# Mutating a helical minibinder against a bacterial SpoVG family protein

The surface this binder covers on its target, a bacterial SpoVG family protein, is a stretch of β-strands flanked by loops. The strands mix hydrophobic side chains with lysines, while one loop is basic and another is rich in aspartate.

Target sequence: MNITEVHVRMNARGKLRAFASITIDGWFVVRGLKVIEKVTGDLFVAMPTRDDNGRDICHPVHQQGRAYLTERVLAAYETTARGARDRDRQPTEGAQPQADA

Starting binder, 80 residues: SEREKIEKELKDNMVDILKEYLGMSEEEAEEYVEKMFEEGKIENLVNILERIMEKFPGSEFLEVMKEIVTEAIEKLEALQ

Folding the sequences together gives this model.
Amino acid sequence: MNITEVHVRMNARGKLRAFASITIDGWFVVRGLKVIEKVTGDLFVAMPTRDDNGRDICHPVHQQGRAYLTERVLAAYETTARGARDRDRQPTEGAQPQADA
Amino acid sequence: SEREKIEKELKDNMVDILKEYLGMSEEEAEEYVEKMFEEGKIENLVNILERIMEKFPGSEFLEVMKEIVTEAIEKLEALQ
Repeated sequence: MNITEVHVRMNARGKLRAFASITIDGWFVVRGLKVIEKVTGDLFVAMPTRDDNGRDICHPVHQQGRAYLTERVLAAYETTARGARDRDRQPTEGAQPQADA
Repeated sequence: SEREKIEKELKDNMVDILKEYLGMSEEEAEEYVEKMFEEGKIENLVNILERIMEKFPGSEFLEVMKEIVTEAIEKLEALQ
């Protein structure tokens, strides 16, 4: 099993940092993953869940599979988050800083 | 201030929970959370989250969010 694509959509508020989807072997998509920053500062990837009871629709069945999925999603999250910070830190052109107090 | 930063974080997390699990619009969730703060019922935010968790008993997301919310409330109490 290979995760061939990960899409991340940043969330604007809270410790729910982002939503994610993964593509497996180029043809099967799982949506509804969430990236959450825990109280420790560590990031946690939550599986998609049923609307009626909150149980996982799907999940890795062993630790190695969970770690692989988590690493792929978090790598994409970090790249996405870095790109957003770079746009904010250095606007491309034309912007003047507002006068400081 | 540090208090205002923690309060904003707590409000933002509760808004996200209400939107994701109770289907509230952002405006409805914001109004609900603000009302709880104005009425001094911050402890009830934990109770509401627990009631949501009873409806969704398998959610690891809600378990993590409960830890986040609980810690924020403890920090606010420590800053009194």

The binder's first two helices meet the target loop around Arg13 and Lys15, and its fourth helix lies across the strands. Every structure and every verdict on binding here is a prediction from a modeled interface, with nothing measured. Each candidate is compared with its parent, the best design so far.

## N13Q + E30K

Binder Asn13, in helix 1, rests against target Gly14 and Lys15 and hydrogen-bonds to the Lys15 backbone. Binder Glu30, in helix 2, forms a salt bridge with target Arg13. The pair of mutations is computed to be strongly unfavorable, with no reliable binding pose. A longer amide may misplace the hydrogen bond, and lysine may repel Arg13, but the effects cannot be separated.

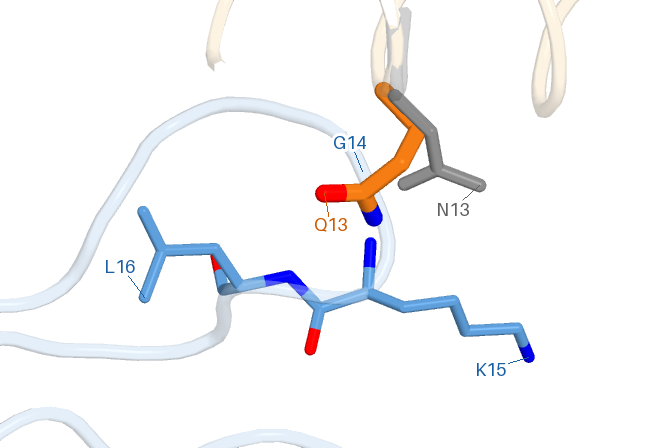
N13Q overlaid on the parent's pose, with the old side chain gray, the new one orange, and target Gly14, Lys15 and Leu16 blue. Throughout, dashed lines are the polar contacts of just the one model drawn; the description keeps to bonds found in a majority of the models.

## D16F

Binder Asp16, in helix 1, hydrogen-bonds to target Asn11 and touches Arg13. Phenylalanine is computed to be neutral. Its ring meets target Leu16 and Phe19, perhaps trading polar contact for hydrophobic contact of similar worth. The parent stays.

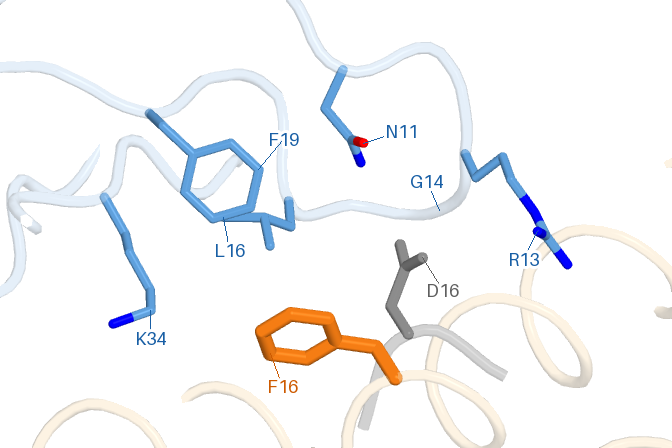
D16F among target Asn11, Arg13, Leu16, Phe19 and Lys34.

## D16A

Alanine removes the same carboxylate, the partner of target Asn11. The computed result is essentially no change. The methyl group touches target Arg13 and Leu16, and the hydrogen bond appears dispensable.

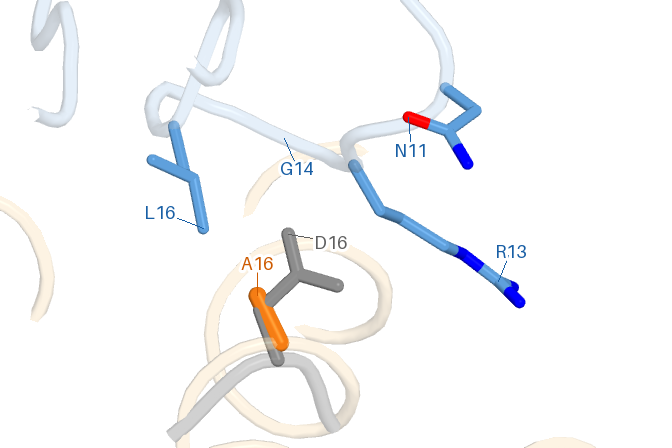
D16A with target Asn11, Arg13, Gly14 and Leu16.

## K55R

In helix 3, binder Lys55 only grazes target Asn53. Arginine is computed to make little difference. It brushes target Asp52 and Asn53, probably too lightly to matter.

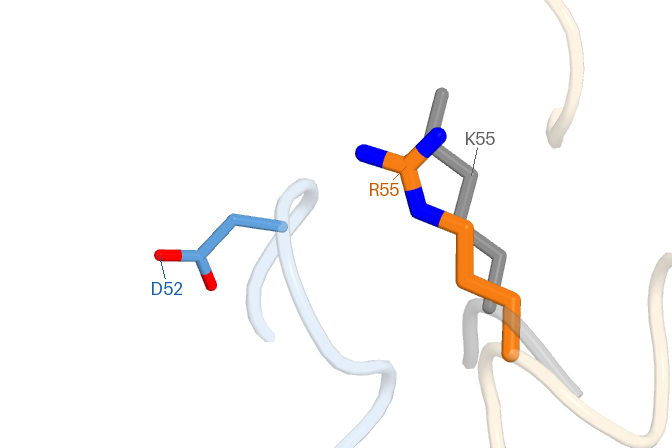
K55R beside target Asp52.

## D12G

Binder Asp12, in helix 1, lies against target Arg13 and forms a salt bridge with it. The glycine candidate is computed to be neutral. Hardly any contact remains, suggesting that this bridge is expendable, perhaps because binder Glu26 and Glu30 also pair with that arginine.

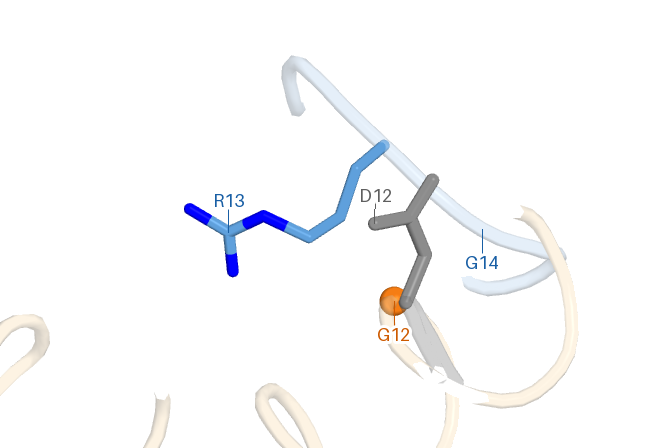
D12G beside target Arg13 and Gly14.

## E67W

Binder Glu67, in helix 4, makes glancing contact with target Val39. Tryptophan is computed to be strongly unfavorable, and the binder cannot be placed with confidence. The slight original contact does not explain so large a loss.

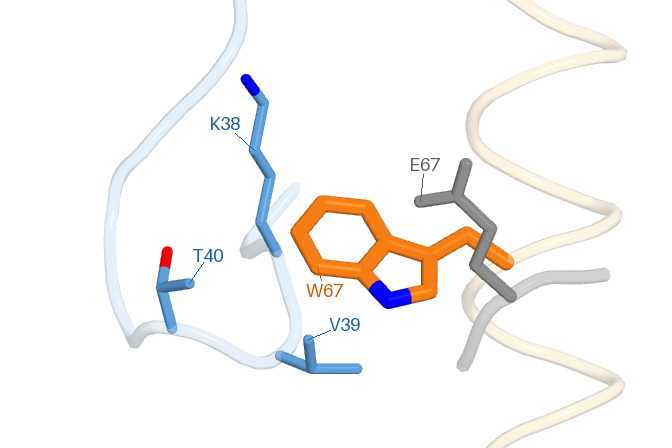
E67W near target Lys38, Val39 and Thr40.

## E60Y

Also in helix 4, binder Glu60 leans on target Phe44 and pairs with Arg66, though it sits near the like-charged Asp56. The computed effect of tyrosine is highly unfavorable, leaving no dependable pose. Losing the salt bridge, or adding a bulky ring, probably outweighs any relief from repulsion.

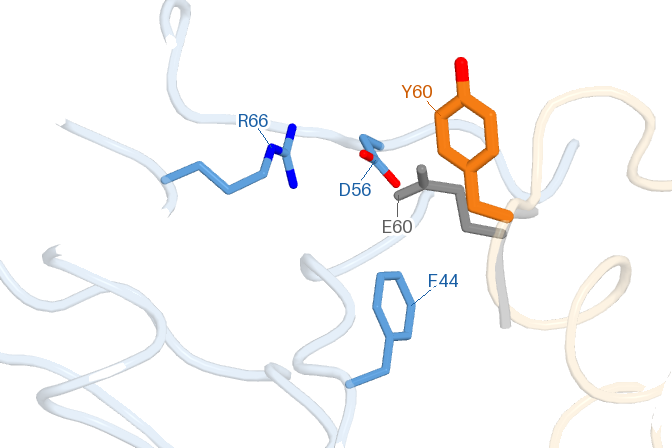
E60Y with target Phe44, Asp56 and Arg66.

## N13F

This mutation puts a ring in place of binder Asn13, which hydrogen-bonds to the target's Lys15 backbone. It is computed to be strongly unfavorable. No trustworthy pose emerges, plausibly because phenylalanine cannot make that bond and crowds the loop.

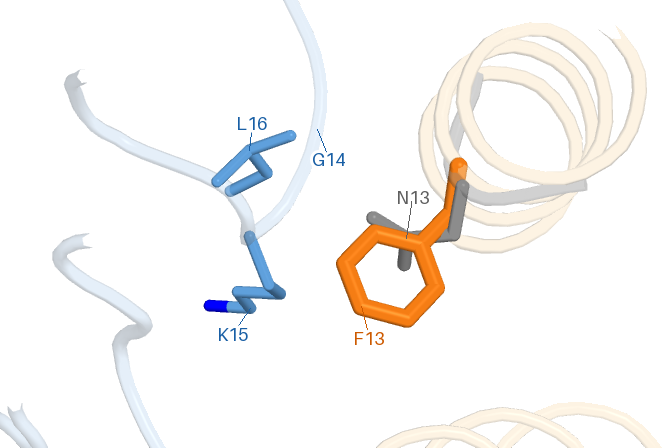
N13F overlaid on the parent's pose, with target Gly14, Lys15 and Leu16.

## E26D + E60Y

Binder Glu26, in helix 2, pairs with target Arg13, as binder Glu60 does with target Arg66. Together the mutations are computed to be unfavorable, and the pose is uncertain. The loss is smaller than with E60Y alone, but there are no reliable contacts to explain why.

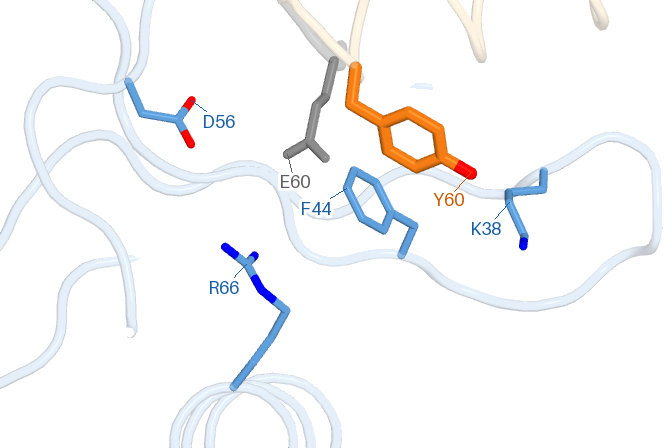
E60Y in the double mutant, with target Lys38, Phe44, Asp56 and Arg66.

## S59N

Binder Ser59, in the loop before helix 4, lightly touches target Gly54. Asparagine is computed to be favorable, and this candidate becomes the parent. The new side chain skims target Thr49 and Gly54. Its longer amide may reach the target backbone more easily, although such faint contacts leave the reason open.

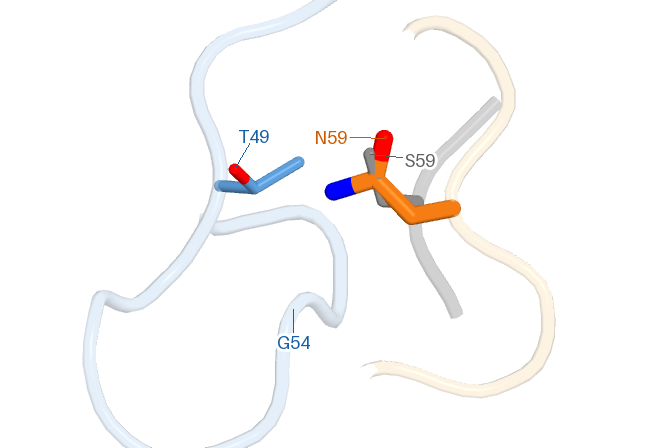
S59N near target Thr49 and Gly54.

## N13W + N59Y

Binder Asn13 holds the backbone of target Lys15, while binder Asn59 skims target Thr49 and Gly54. Making both aromatic is computed to be strongly unfavorable, with no credible pose. Disruption of the backbone bond would fit all three replacements of Asn13, but N59Y may contribute too.

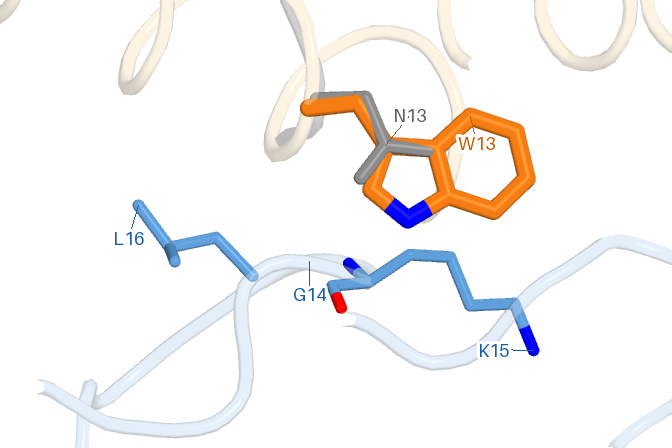
N13W overlaid on the parent's pose, with target Gly14, Lys15 and Leu16.

## D12A

Alanine removes the charge that pairs binder Asp12 with target Arg13. The candidate is computed to be level with the parent. Ala12 still touches the arginine, while binder Val15 and Asp16 lose contact with it. As with glycine, the bridge seems optional.

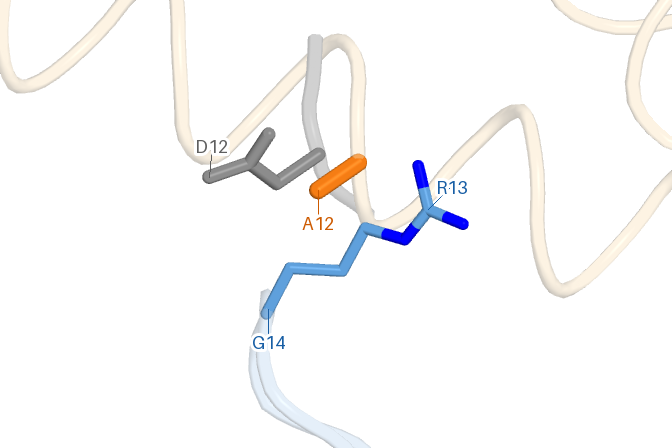
D12A beside target Arg13 and Gly14.

## E9A

Binder Glu9, in helix 1, runs alongside target Lys15 and forms a salt bridge with it. Trimming it to alanine is computed to be strongly unfavorable, and the binder's placement becomes unreliable. Glu9 is the only binder acid paired with that lysine, which may be why it matters more than Asp12.

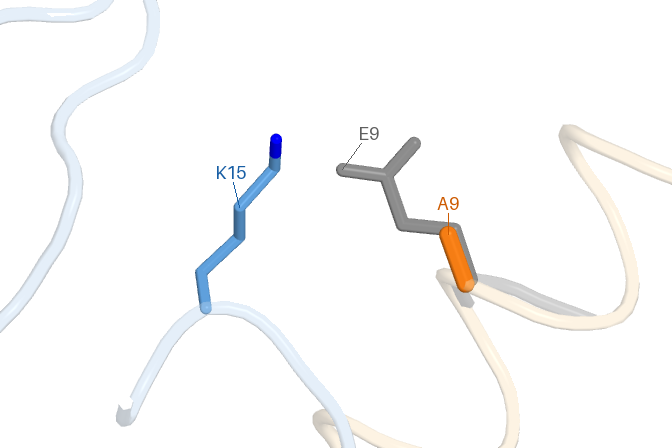
E9A overlaid on the parent's pose, with target Lys15.

## D12R

Here binder Asp12, a partner of target Arg13, has its charge reversed. The computed outcome is strongly unfavorable, without a convincing pose. Since glycine and alanine are tolerated, repulsion or bulk is a likelier cause than the missing bridge.

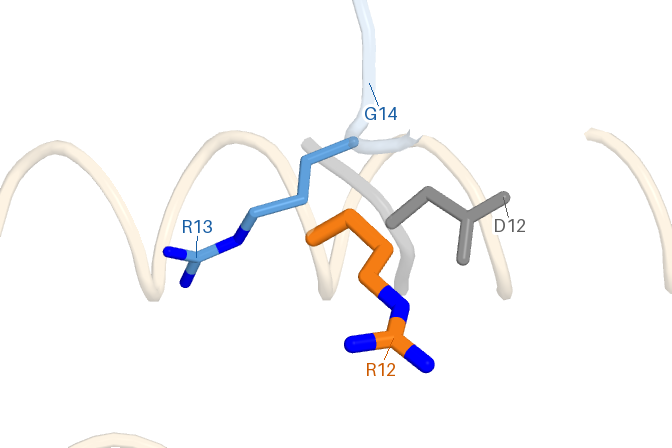
D12R beside target Arg13 and Gly14.

## D16F + I48L

In this parent, binder Asp16 hydrogen-bonds to target Asn11 and touches Arg13 and Leu16. Binder Ile48, in helix 3, has no consistent target contact. The combination is computed to be favorable, and both mutations carry forward.

Binder Phe16 settles against target Leu16 and Lys34, while binder Leu48 stays off the interface. Nearby, binder Glu9 gains contact with target Gly14, though binder Asn13, Val15 and Glu20 lose some packing. Like charges also approach: binder Lys8 nears target Arg13, and binder Glu20 nears target Asp51. D16F alone is neutral in the starting design, so Leu48 may help by adjusting the binder's own packing, but it is never tested separately.

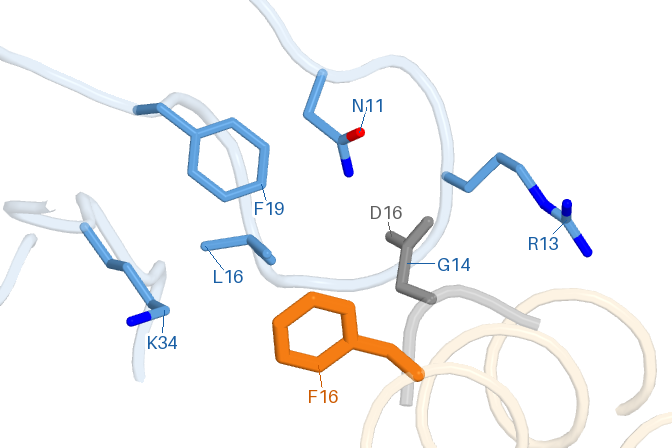
D16F in the double mutant, among target Asn11, Arg13, Leu16, Phe19 and Lys34.

## G23K

Binder Gly23, in the loop after helix 1, makes no lasting contact with the target. Lysine is computed to be favorable and is kept. It just reaches target Asp51, and binder Lys8 no longer sits close to target Arg13. Attraction to the acidic loop is a plausible reason, though the contact is marginal.

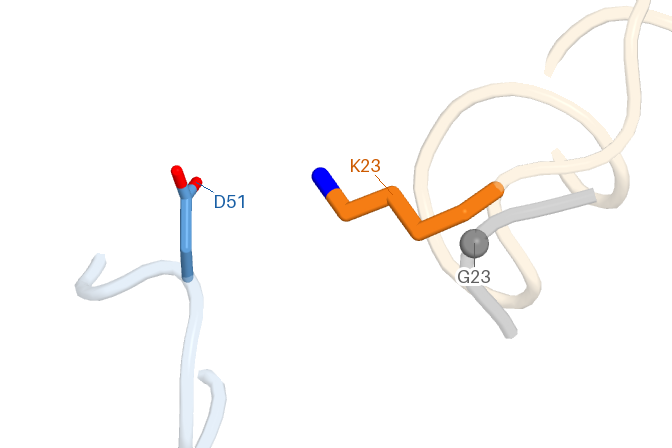
G23K near target Asp51.

## What this target wants from a binder

The best design carries D16F + G23K + I48L + S59N, and its predicted binding is far more favorable than the starting design's.

Final sequence: SEREKIEKELKDNMVFILKEYLKMSEEEAEEYVEKMFEEGKIENLVNLLERIMEKFPGNEFLEVMKEIVTEAIEKLEALQ

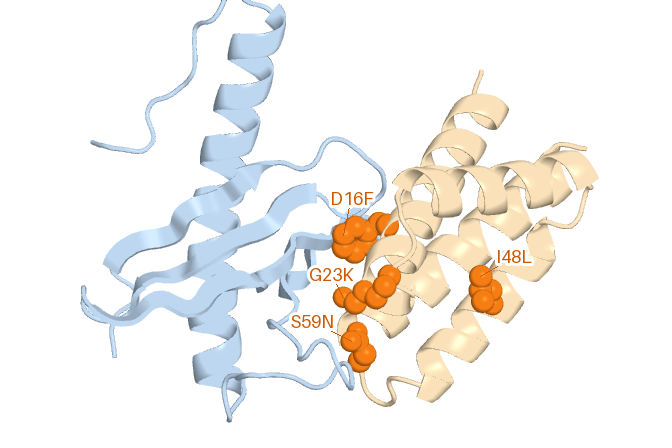
The final complex, with the target pale blue, the binder pale orange, and side chains that differ from the start as orange spheres.

At the target's basic loop, the predictions favor binder Glu9 opposite Lys15 and the compact amide of binder Asn13 against the backbone. Binder Glu26 and Glu30 keep their salt bridges to target Arg13, though neither is tested alone. Binder position 12 accepts aspartate or a small neutral residue.

Across the strands, the confidently modeled final interface is largely hydrophobic. Binder Phe16 covers target Leu16, Phe19 and Lys34, and the untested binder residues Phe61, Val64 and Ile68 cover the patch around target Ile36, Val39 and Phe44. Glutamate is favored over tyrosine at binder position 60, facing target Arg66.

At the acidic loop, the predictions favor polar reach: binder Asn59, which hydrogen-bonds to the target's Gly54 backbone in the final model, and binder Lys23 near target Asp51. In the binder, they disfavor trimming Glu9, replacing Asn13, placing arginine at position 12, and putting large aromatics at positions 60 or 67.